# Antibody substitutions against a CbtA-family toxin

The starting design was an antibody Fv modelled against a CbtA-family toxin from an Enterobacteriaceae toxin–antitoxin system. Every structure and affinity outcome here was computed, and none was measured.

Target sequence: MKKQPVSPNRTLSCCLSPADVWHTLLAYLLEKHYGLTLSDTPFSGKGAIQAYIDAGISLTEALNSIVEKYDLVRTDQGNV

Starting design: VH: QVQLKQSDAELVKPGASVKISCKASGYTGTTNIIHWVKQKPEQGLDWIGYIDISNGKIKYNEKFKDKVTLTADKSSSTASMHLNSLTSEDSAVYFCKRYDNDVYYWGQGTTLTVSS VL: DILMTQSHKFMSTSVGDRVSITCKASQDVFIILAWYQQKPGRSPKVLIYSASSRHTGVPDRFTGSGSGTDFTLTISNVQSEDLTDYFCQQAYSTPETFGVGTKLELK

Folding the sequences together gives this model.
């Protein structure tokens, strides 16, 4: 699913920090696949995501640490 | 603003059971995960566990799994903590709390006194 | 379980002074660390979250620093209302764990 023509509505990626991108992706993946709202966790705090990036931790590793803390099970595996 | 309002203080006898409630009110957004914390005088704070009001998912601190049962009522946005087989070691102030991005909410606390 | 250690149960200070309260985690908690103030009979009030971010409405005389295992809450220009209990909390892993607290007292 690739959308090549970008619709630049002055909100596009030129202004997003790596931490903003990570926050958006983590929030999306947690909600979609696990039913967890990232904002209900201390991991959504201002410096927390940047600290993962600065430590060289991958997005997948960051996701997995949250999954482990909350004992999450994928909700969309097996077409629930 | 979301507020966490807890039930009133309780004075109970050893061996009884008690229910402490925590209601999210004041803001119409979703309130999902409620954590519970025990504070004994002079012993600091212990995390008990959490419940997700939206789907009933629970995680207990292993230390409390045989003492505590967490429940939720989604329609009233209320989480409840049930303590069984009470002893004097259960006398404490119990708090509910939640995270909402950069905001940490705590209930006012519910004092439980177990006395013969 | 991650043990949170505050090395001083009591600290003496004077109004106007600068004081630093320390907290050490037994394992790396990255920056998922909060500092609380608690007055007798009241709920904990969060001062600092994510190790160094001030919670809304907290005066800037409260600063948090550190990461990993070693954390510091610094209170500059101590006020009389600051003479109460302070504790740290890690929320990186379950069970979430708390320091036993440091009581700040008038010298």
């Amino acid at each position: 699913m690739k959308k090549q023509p970008v619709s630049p509505n002055r909100t596009l990626s030129c202004c997003l920090s790596p931490a903003d991108v990570w926050h958006t992706l983590l929030a999306y993946l947690l909600e979609k696949h696990y039913g967890l709202t990232l904002s209900d966790t201390p991991f959504s705090g201002k410096g927390a995501i940047q600290a993962y990036i600065d430590a060289g931790i991958s997005l997948t590793e960051a996701l997995n640490s949250i999954v482990e803390k909350y004992d999450l099970v994928r909700t969309d595996q097996g077409n629930v | 603003q979301v507020q966490l309002k807890q039930s009133d203080a309780e004075l109970v006898k050893p061996g009884a059971s008690v229910k402490i409630s925590c209601k999210a009110s004041g803001y119409t957004g979703t309130t999902n995960i409620i954590h519970w914390v025990k504070q004994k005088p002079e012993q600091g704070l212990d995390w008990i566990g959490y419940i997700d009001i939206s789907n009933g998912k629970i995680k207990y601190n292993e230390k409390f799994k045989d003492k505590v049962t967490l429940t939720a009522d989604k329609s009233s946005s209320t989480a409840s903590m049930h303590l069984n087989s009470l002893t004097s070691e259960d006398s404490a102030v119990y708090f509910c709390k939640r995270y909402d991005n950069d905001v940490y909410y705590w209930g006012q606390g519910t004092t439980l006194t177990v006395s013969s | 379980d991650i043990l949170m250690t505050q090395s001083h149960k009591f600290m003496s200070t004077s109004v106007g002074d600068r004081v630093s309260i320390t907290c050490k985690a037994s394992q790396d908690v990255f920056i998922i660390l909060a500092w609380y103030q608690q007055k007798p009979g009241r709920s904990p009030k969060v001062l600092i979250y994510s190790a160094s971010s001030r919670h809304t409405g907290v005066p800037d005389r409260f600063t948090g620093s550190g990461s990993g295992t070693d954390f510091t809450l610094t209170i500059s220009n101590v006020q009389s209302e600051d003479l109460t209990d302070y504790f740290c909390q890690q929320a990186y892993s379950t069970p979430e764990t708390f320091g036993v607290g440091t009581k700040l007292e008038l010298k």

Numbering runs sequentially along each chain; antibody residues are marked VH or VL, and all others belong to the target.

The Fv straddled the target's Ser39–Lys46 stretch. VH Ile33, Arg98 and Tyr99 gathered around Asp40, while VH Tyr50 met Tyr70 and VH Lys59 formed a salt bridge with Asp71. VL Ile32, Ala91 and Tyr92 covered Pro42 and Phe43, and VL Phe30 and Ile31 lay against the surface from Ala48 to Ile57. This design was the first running best.

## 1. VH Asp102→Tyr

This CDR-H3 substitution was expected to reduce affinity sharply. The aspartate had rested against Lys46, whereas the tyrosine candidate had no reliable pose. A bulky, neutral ring may fit poorly beside that lysine.

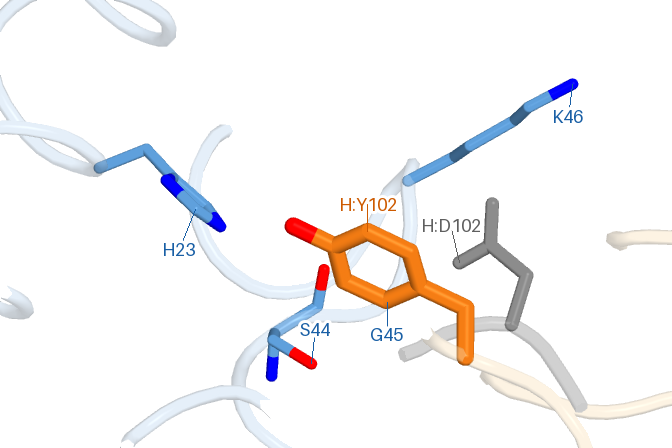
VH Asp102→Tyr laid onto the earlier pose near Ser44, Gly45 and Lys46, with the old side chain gray, the new one orange and target residues blue. In every panel, a dashed line is a polar contact in that particular model; the discussion ignores those that don't recur across predictions.

## 2. VL Glu96→Tyr

Tyrosine at this CDR-L3 position was also expected to cause a large loss of affinity. The glutamate had no consistent target contact, yet replacing it left the binding geometry uncertain. Lost contacts could not explain this, though charge or crowding near Lys69 might.

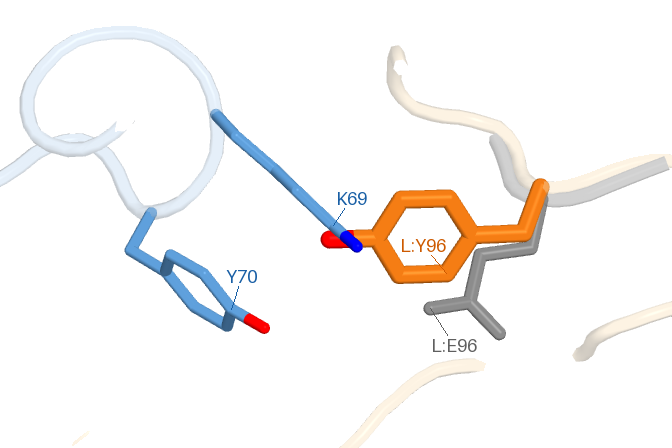
VL Glu96→Tyr overlaid on the earlier pose, with Lys69 and Tyr70.

## 3. VL Phe30→Arg

Arginine in CDR-L1 was expected to enhance affinity, and this candidate became the running best. Phenylalanine had lain against Tyr52 and Ile57. Arginine kept the Ile57 contact and added a salt bridge to Glu61, probably benefiting from a greasy stem that ends in a positive charge. Elsewhere, VL Tyr92 reached Ser65 and VL Glu96 reached Lys69, while VH Asp102 stopped packing against Lys46.

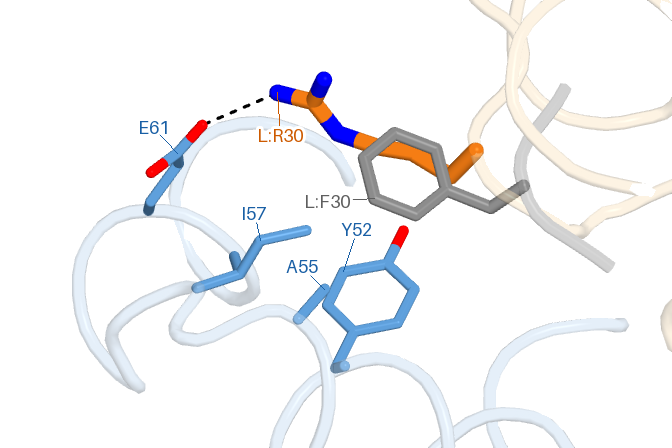
VL Phe30→Arg beside Tyr52, Ile57 and Glu61.

## 4. VH Asp102→Trp

A steep reduction in affinity was expected from tryptophan. In the running best, VH Asp102 hydrogen-bonded to the Lys46 backbone; with tryptophan, no dependable pose emerged. As with tyrosine, a ring seemed a poor replacement for a small carboxylate.

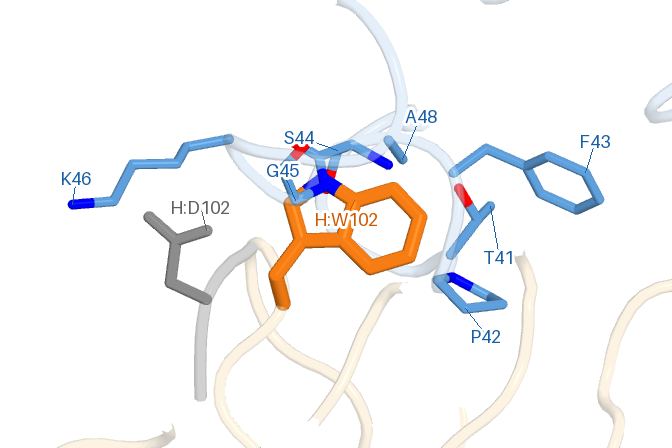
VH Asp102→Trp placed on the earlier pose, alongside Ser44, Gly45 and Lys46.

## 5. VL Tyr92→Asn

Expected affinity stayed about the same, so the running best stood. The CDR-L3 tyrosine had leaned on Phe43 and Ser65, while asparagine only grazed Phe43 and Lys69, and VL Glu96 lost its Lys69 contact. The ring's packing apparently contributed little overall.

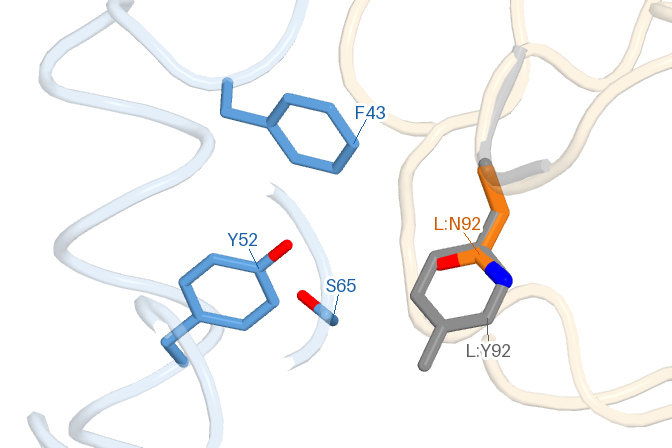
VL Tyr92→Asn with Phe43, Tyr52 and Ser65.

## 6. VL Tyr49→Arg

This framework substitution was expected to leave affinity essentially unchanged and was not adopted. Tyrosine had only brushed Gly45, and arginine found no lasting partner, consistent with a position at the rim of the interface.

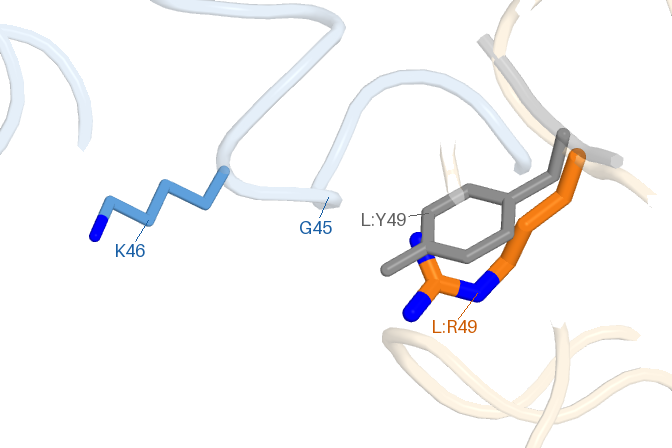
VL Tyr49→Arg near Gly45 and Lys46.

## 7. VL Ile31→Thr

Threonine in CDR-L1 was expected to reduce affinity greatly. Isoleucine had covered Ala48 and Ala51, and without it the complex could not be placed with confidence. Those alanines offer a nonpolar helical surface, which a shorter side chain bearing a hydroxyl probably covered poorly.

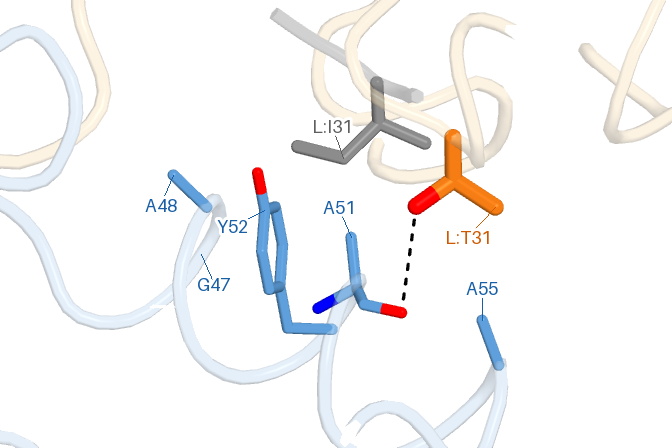
VL Ile31→Thr with Ala48, Ala51 and Tyr52.

## 8. VH Gly29→Ser

Serine was expected to enhance affinity and joined VL Arg30 in the running best. Neither residue at this CDR-H1 position held a target contact, and the VL Glu96 contact with Lys69 disappeared, so contacts did not explain the gain. Serine may have steadied the loop by restricting a flexible backbone.

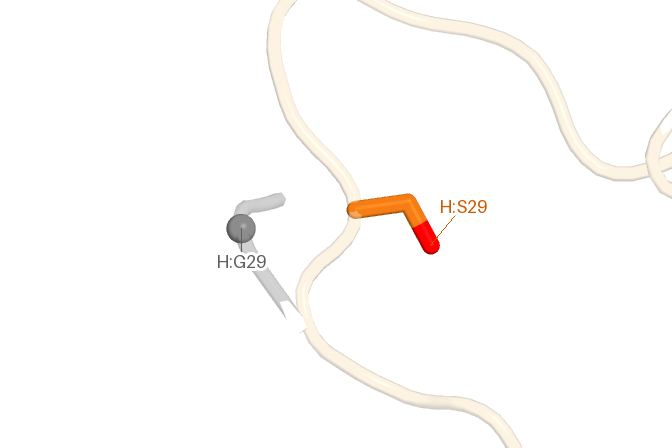
VH Gly29→Ser with the old binder laid onto the new pose and no target residue close enough to draw.

## 9. VH Ile33→Val

Removing a single carbon here was expected to reduce affinity substantially. The CDR-H1 isoleucine had packed against both Asp40 and Tyr70 and made a backbone hydrogen bond to Asp40. Valine kept only the Asp40 packing. VH Lys57 also lost its hydrogen bond to the Tyr70 backbone, and VH Lys59 its salt bridge to Asp71. Isoleucine's reach may have held these two parts of the interface together.

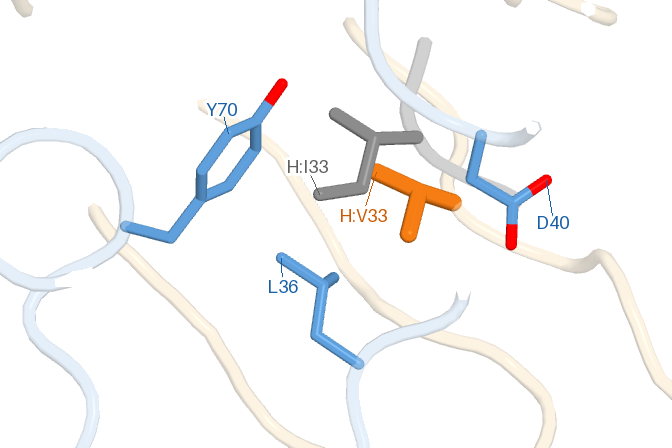
VH Ile33→Val among Leu36, Asp40 and Tyr70.

## 10. VL Arg30→Tyr

Returning to an aromatic residue was expected to reduce affinity severely. Arginine had paired with Glu61, whereas tyrosine yielded no trustworthy pose. Together with the earlier phenylalanine comparison, this suggested that positive charge suited the site better than a ring.

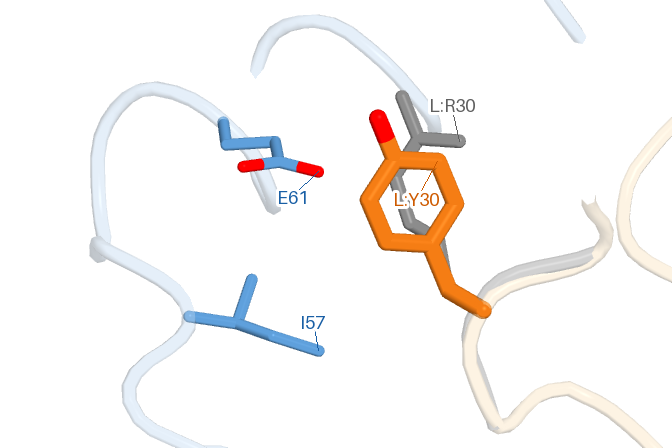
VL Arg30→Tyr superimposed on the earlier pose, with Ile57 and Glu61.

## 11. VL Tyr49→Asn

Asparagine was expected to reduce affinity. In this running best, the framework tyrosine lay against Gly47 and Ala48, and asparagine kept neither contact. Since arginine had been tolerated, a long side chain may matter more than a ring, although the two were tried in different backgrounds.

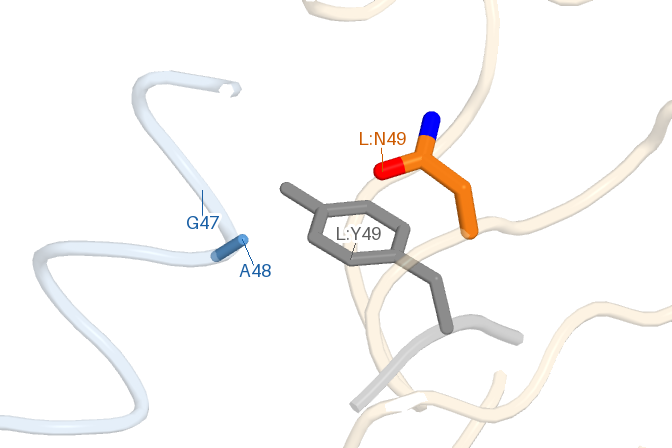
VL Tyr49→Asn next to Gly47 and Ala48.

## 12. VH Thr31→Ser

An enhancement in affinity was expected, making this candidate the running best with VL Arg30 and VH Ser29 retained. Threonine had only skimmed Ser39 and Asp40, while serine settled against Ser39. Dropping the methyl group may have let CDR-H1 sit closer to that helix.

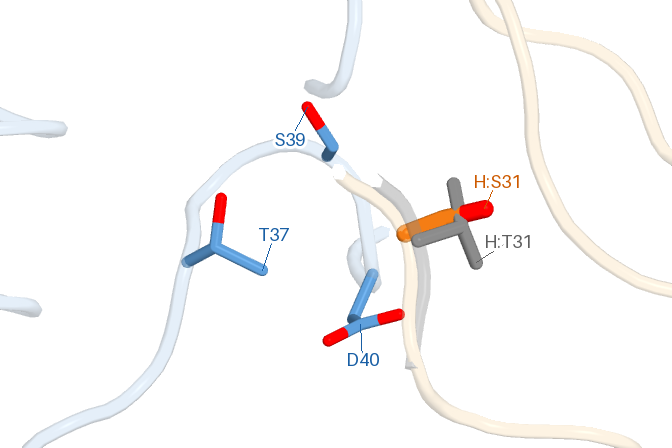
VH Thr31→Ser beside Thr37, Ser39 and Asp40.

## 13. VH Asp102→His

Histidine was expected to reduce affinity by a wide margin. The aspartate now touched Gly45 and hydrogen-bonded to its backbone, and the histidine candidate had no well-defined pose. Even this smaller, polar ring failed to stand in for it, though the effects of shape and lost charge could not be separated.

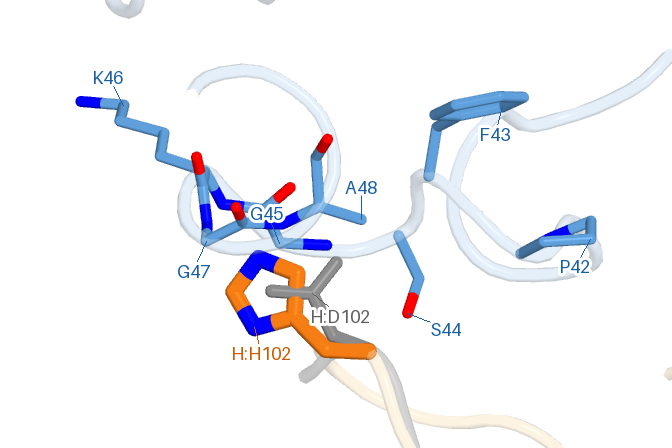
VH Asp102→His set on the earlier pose, near Ser44, Gly45 and Lys46.

## 14. VL Ser93→Gly

No appreciable change in affinity was expected, and serine stayed. It had made only a glancing contact from CDR-L3 to Lys69, so glycine, which made none, seemingly gave up little.

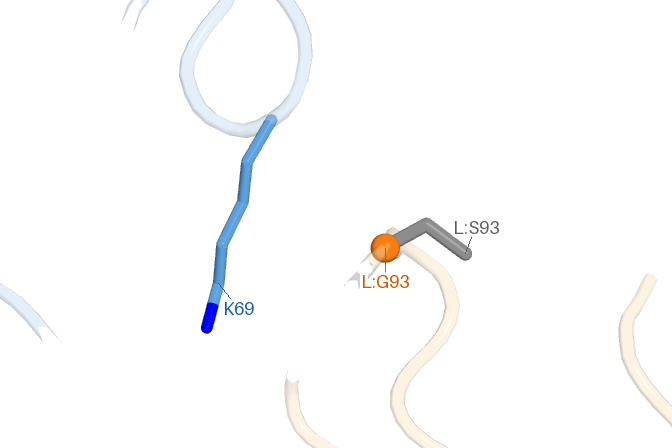
VL Ser93→Gly near Lys69.

## 15. VL Ile32→Val

Valine was expected to give comparable affinity and did not displace the running best. The CDR-L1 isoleucine had touched Pro42, Phe43 and Tyr52. Valine lost Phe43, and VL Arg30 lost a contact with Tyr52. Valine's remaining hydrophobic contacts appeared sufficient, in contrast to the same shortening at VH position 33.

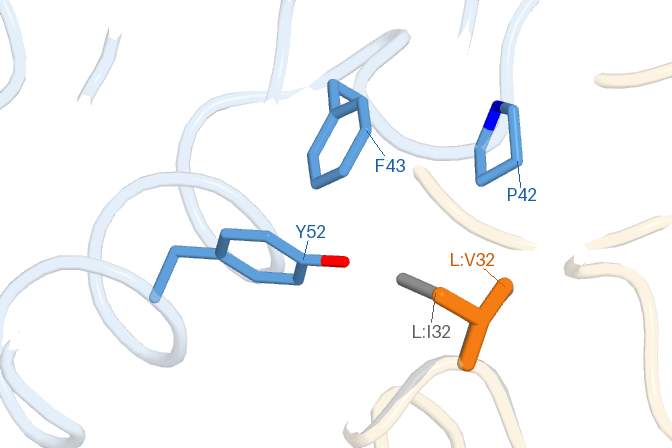
VL Ile32→Val against Pro42, Phe43 and Tyr52.

## 16. VH Asp52→Asn

This CDR-H2 substitution was expected to reduce affinity considerably. The aspartate had sat close to the like-charged Asp40, while asparagine only brushed Gly35. That apparent repulsion was gone, but so were the VH Thr30 hydrogen bond to Ser39, the VH Ser31 packing on Ser39 and the VH Ile33 backbone bond to Asp40. The aspartate may have helped position the neighbouring CDR-H1 loop.

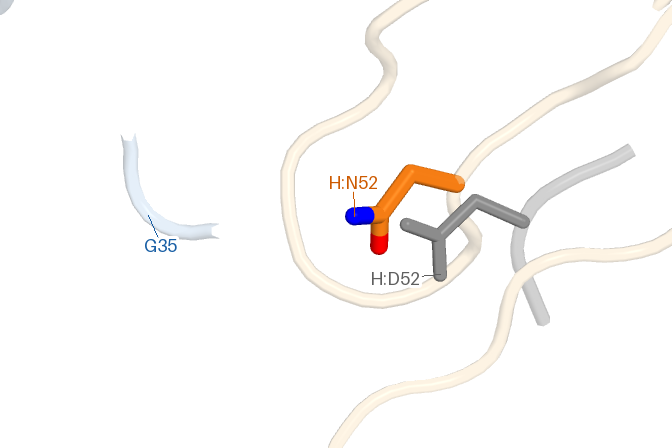
VH Asp52→Asn with Gly35.

## The best design and what the target wants

The best design was candidate 12, carrying VH Gly29→Ser + VH Thr31→Ser + VL Phe30→Arg. It was expected to enhance affinity greatly over the start, and its interface was predicted with confidence.

Final design: VH: QVQLKQSDAELVKPGASVKISCKASGYTSTSNIIHWVKQKPEQGLDWIGYIDISNGKIKYNEKFKDKVTLTADKSSSTASMHLNSLTSEDSAVYFCKRYDNDVYYWGQGTTLTVSS VL: DILMTQSHKFMSTSVGDRVSITCKASQDVRIILAWYQQKPGRSPKVLIYSASSRHTGVPDRFTGSGSGTDFTLTISNVQSEDLTDYFCQQAYSTPETFGVGTKLELK

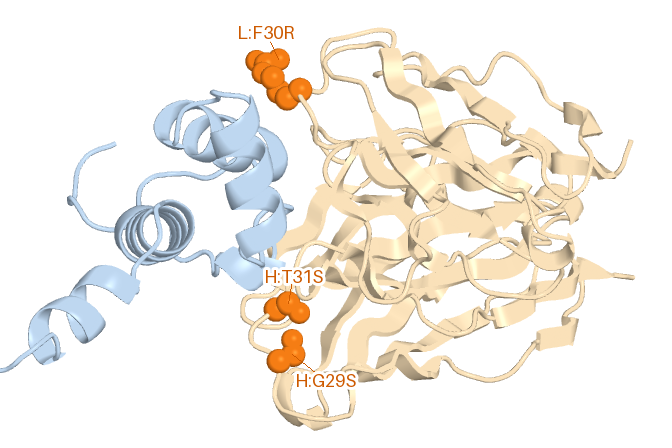
The whole final complex, with the target pale blue, the binder pale orange and side chains that differ from the start as orange spheres.

On VH, the predictions favored a close fit to Ser39 and Asp40, with serine at positions 29 and 31, the full length of Ile33 reaching Tyr70, and Asp52 retained. Beside Gly45 and Lys46, they favored the small, acidic VH Asp102. VH Tyr99 on Asp40–Pro42, VH Tyr50 on Tyr70, and VH Lys57 and Lys59 at Tyr70 and Asp71 also carried the modelled interface but were never varied.

On VL, they favored Arg30 facing Glu61, hydrophobic Ile31 on the helix bearing Ala51 and Tyr52, and isoleucine or valine at position 32 over Pro42. They also favored keeping VL Glu96, which ultimately formed a salt bridge with Lys69. VL positions 92 and 93 tolerated the smaller residues tried.

The predictions weighed against rings at VH 102, VL 30 and VL 96, shorter polar residues at VL 31 and VL 49, trimming VH Ile33, and neutralizing VH Asp52 merely because it lay near another acid.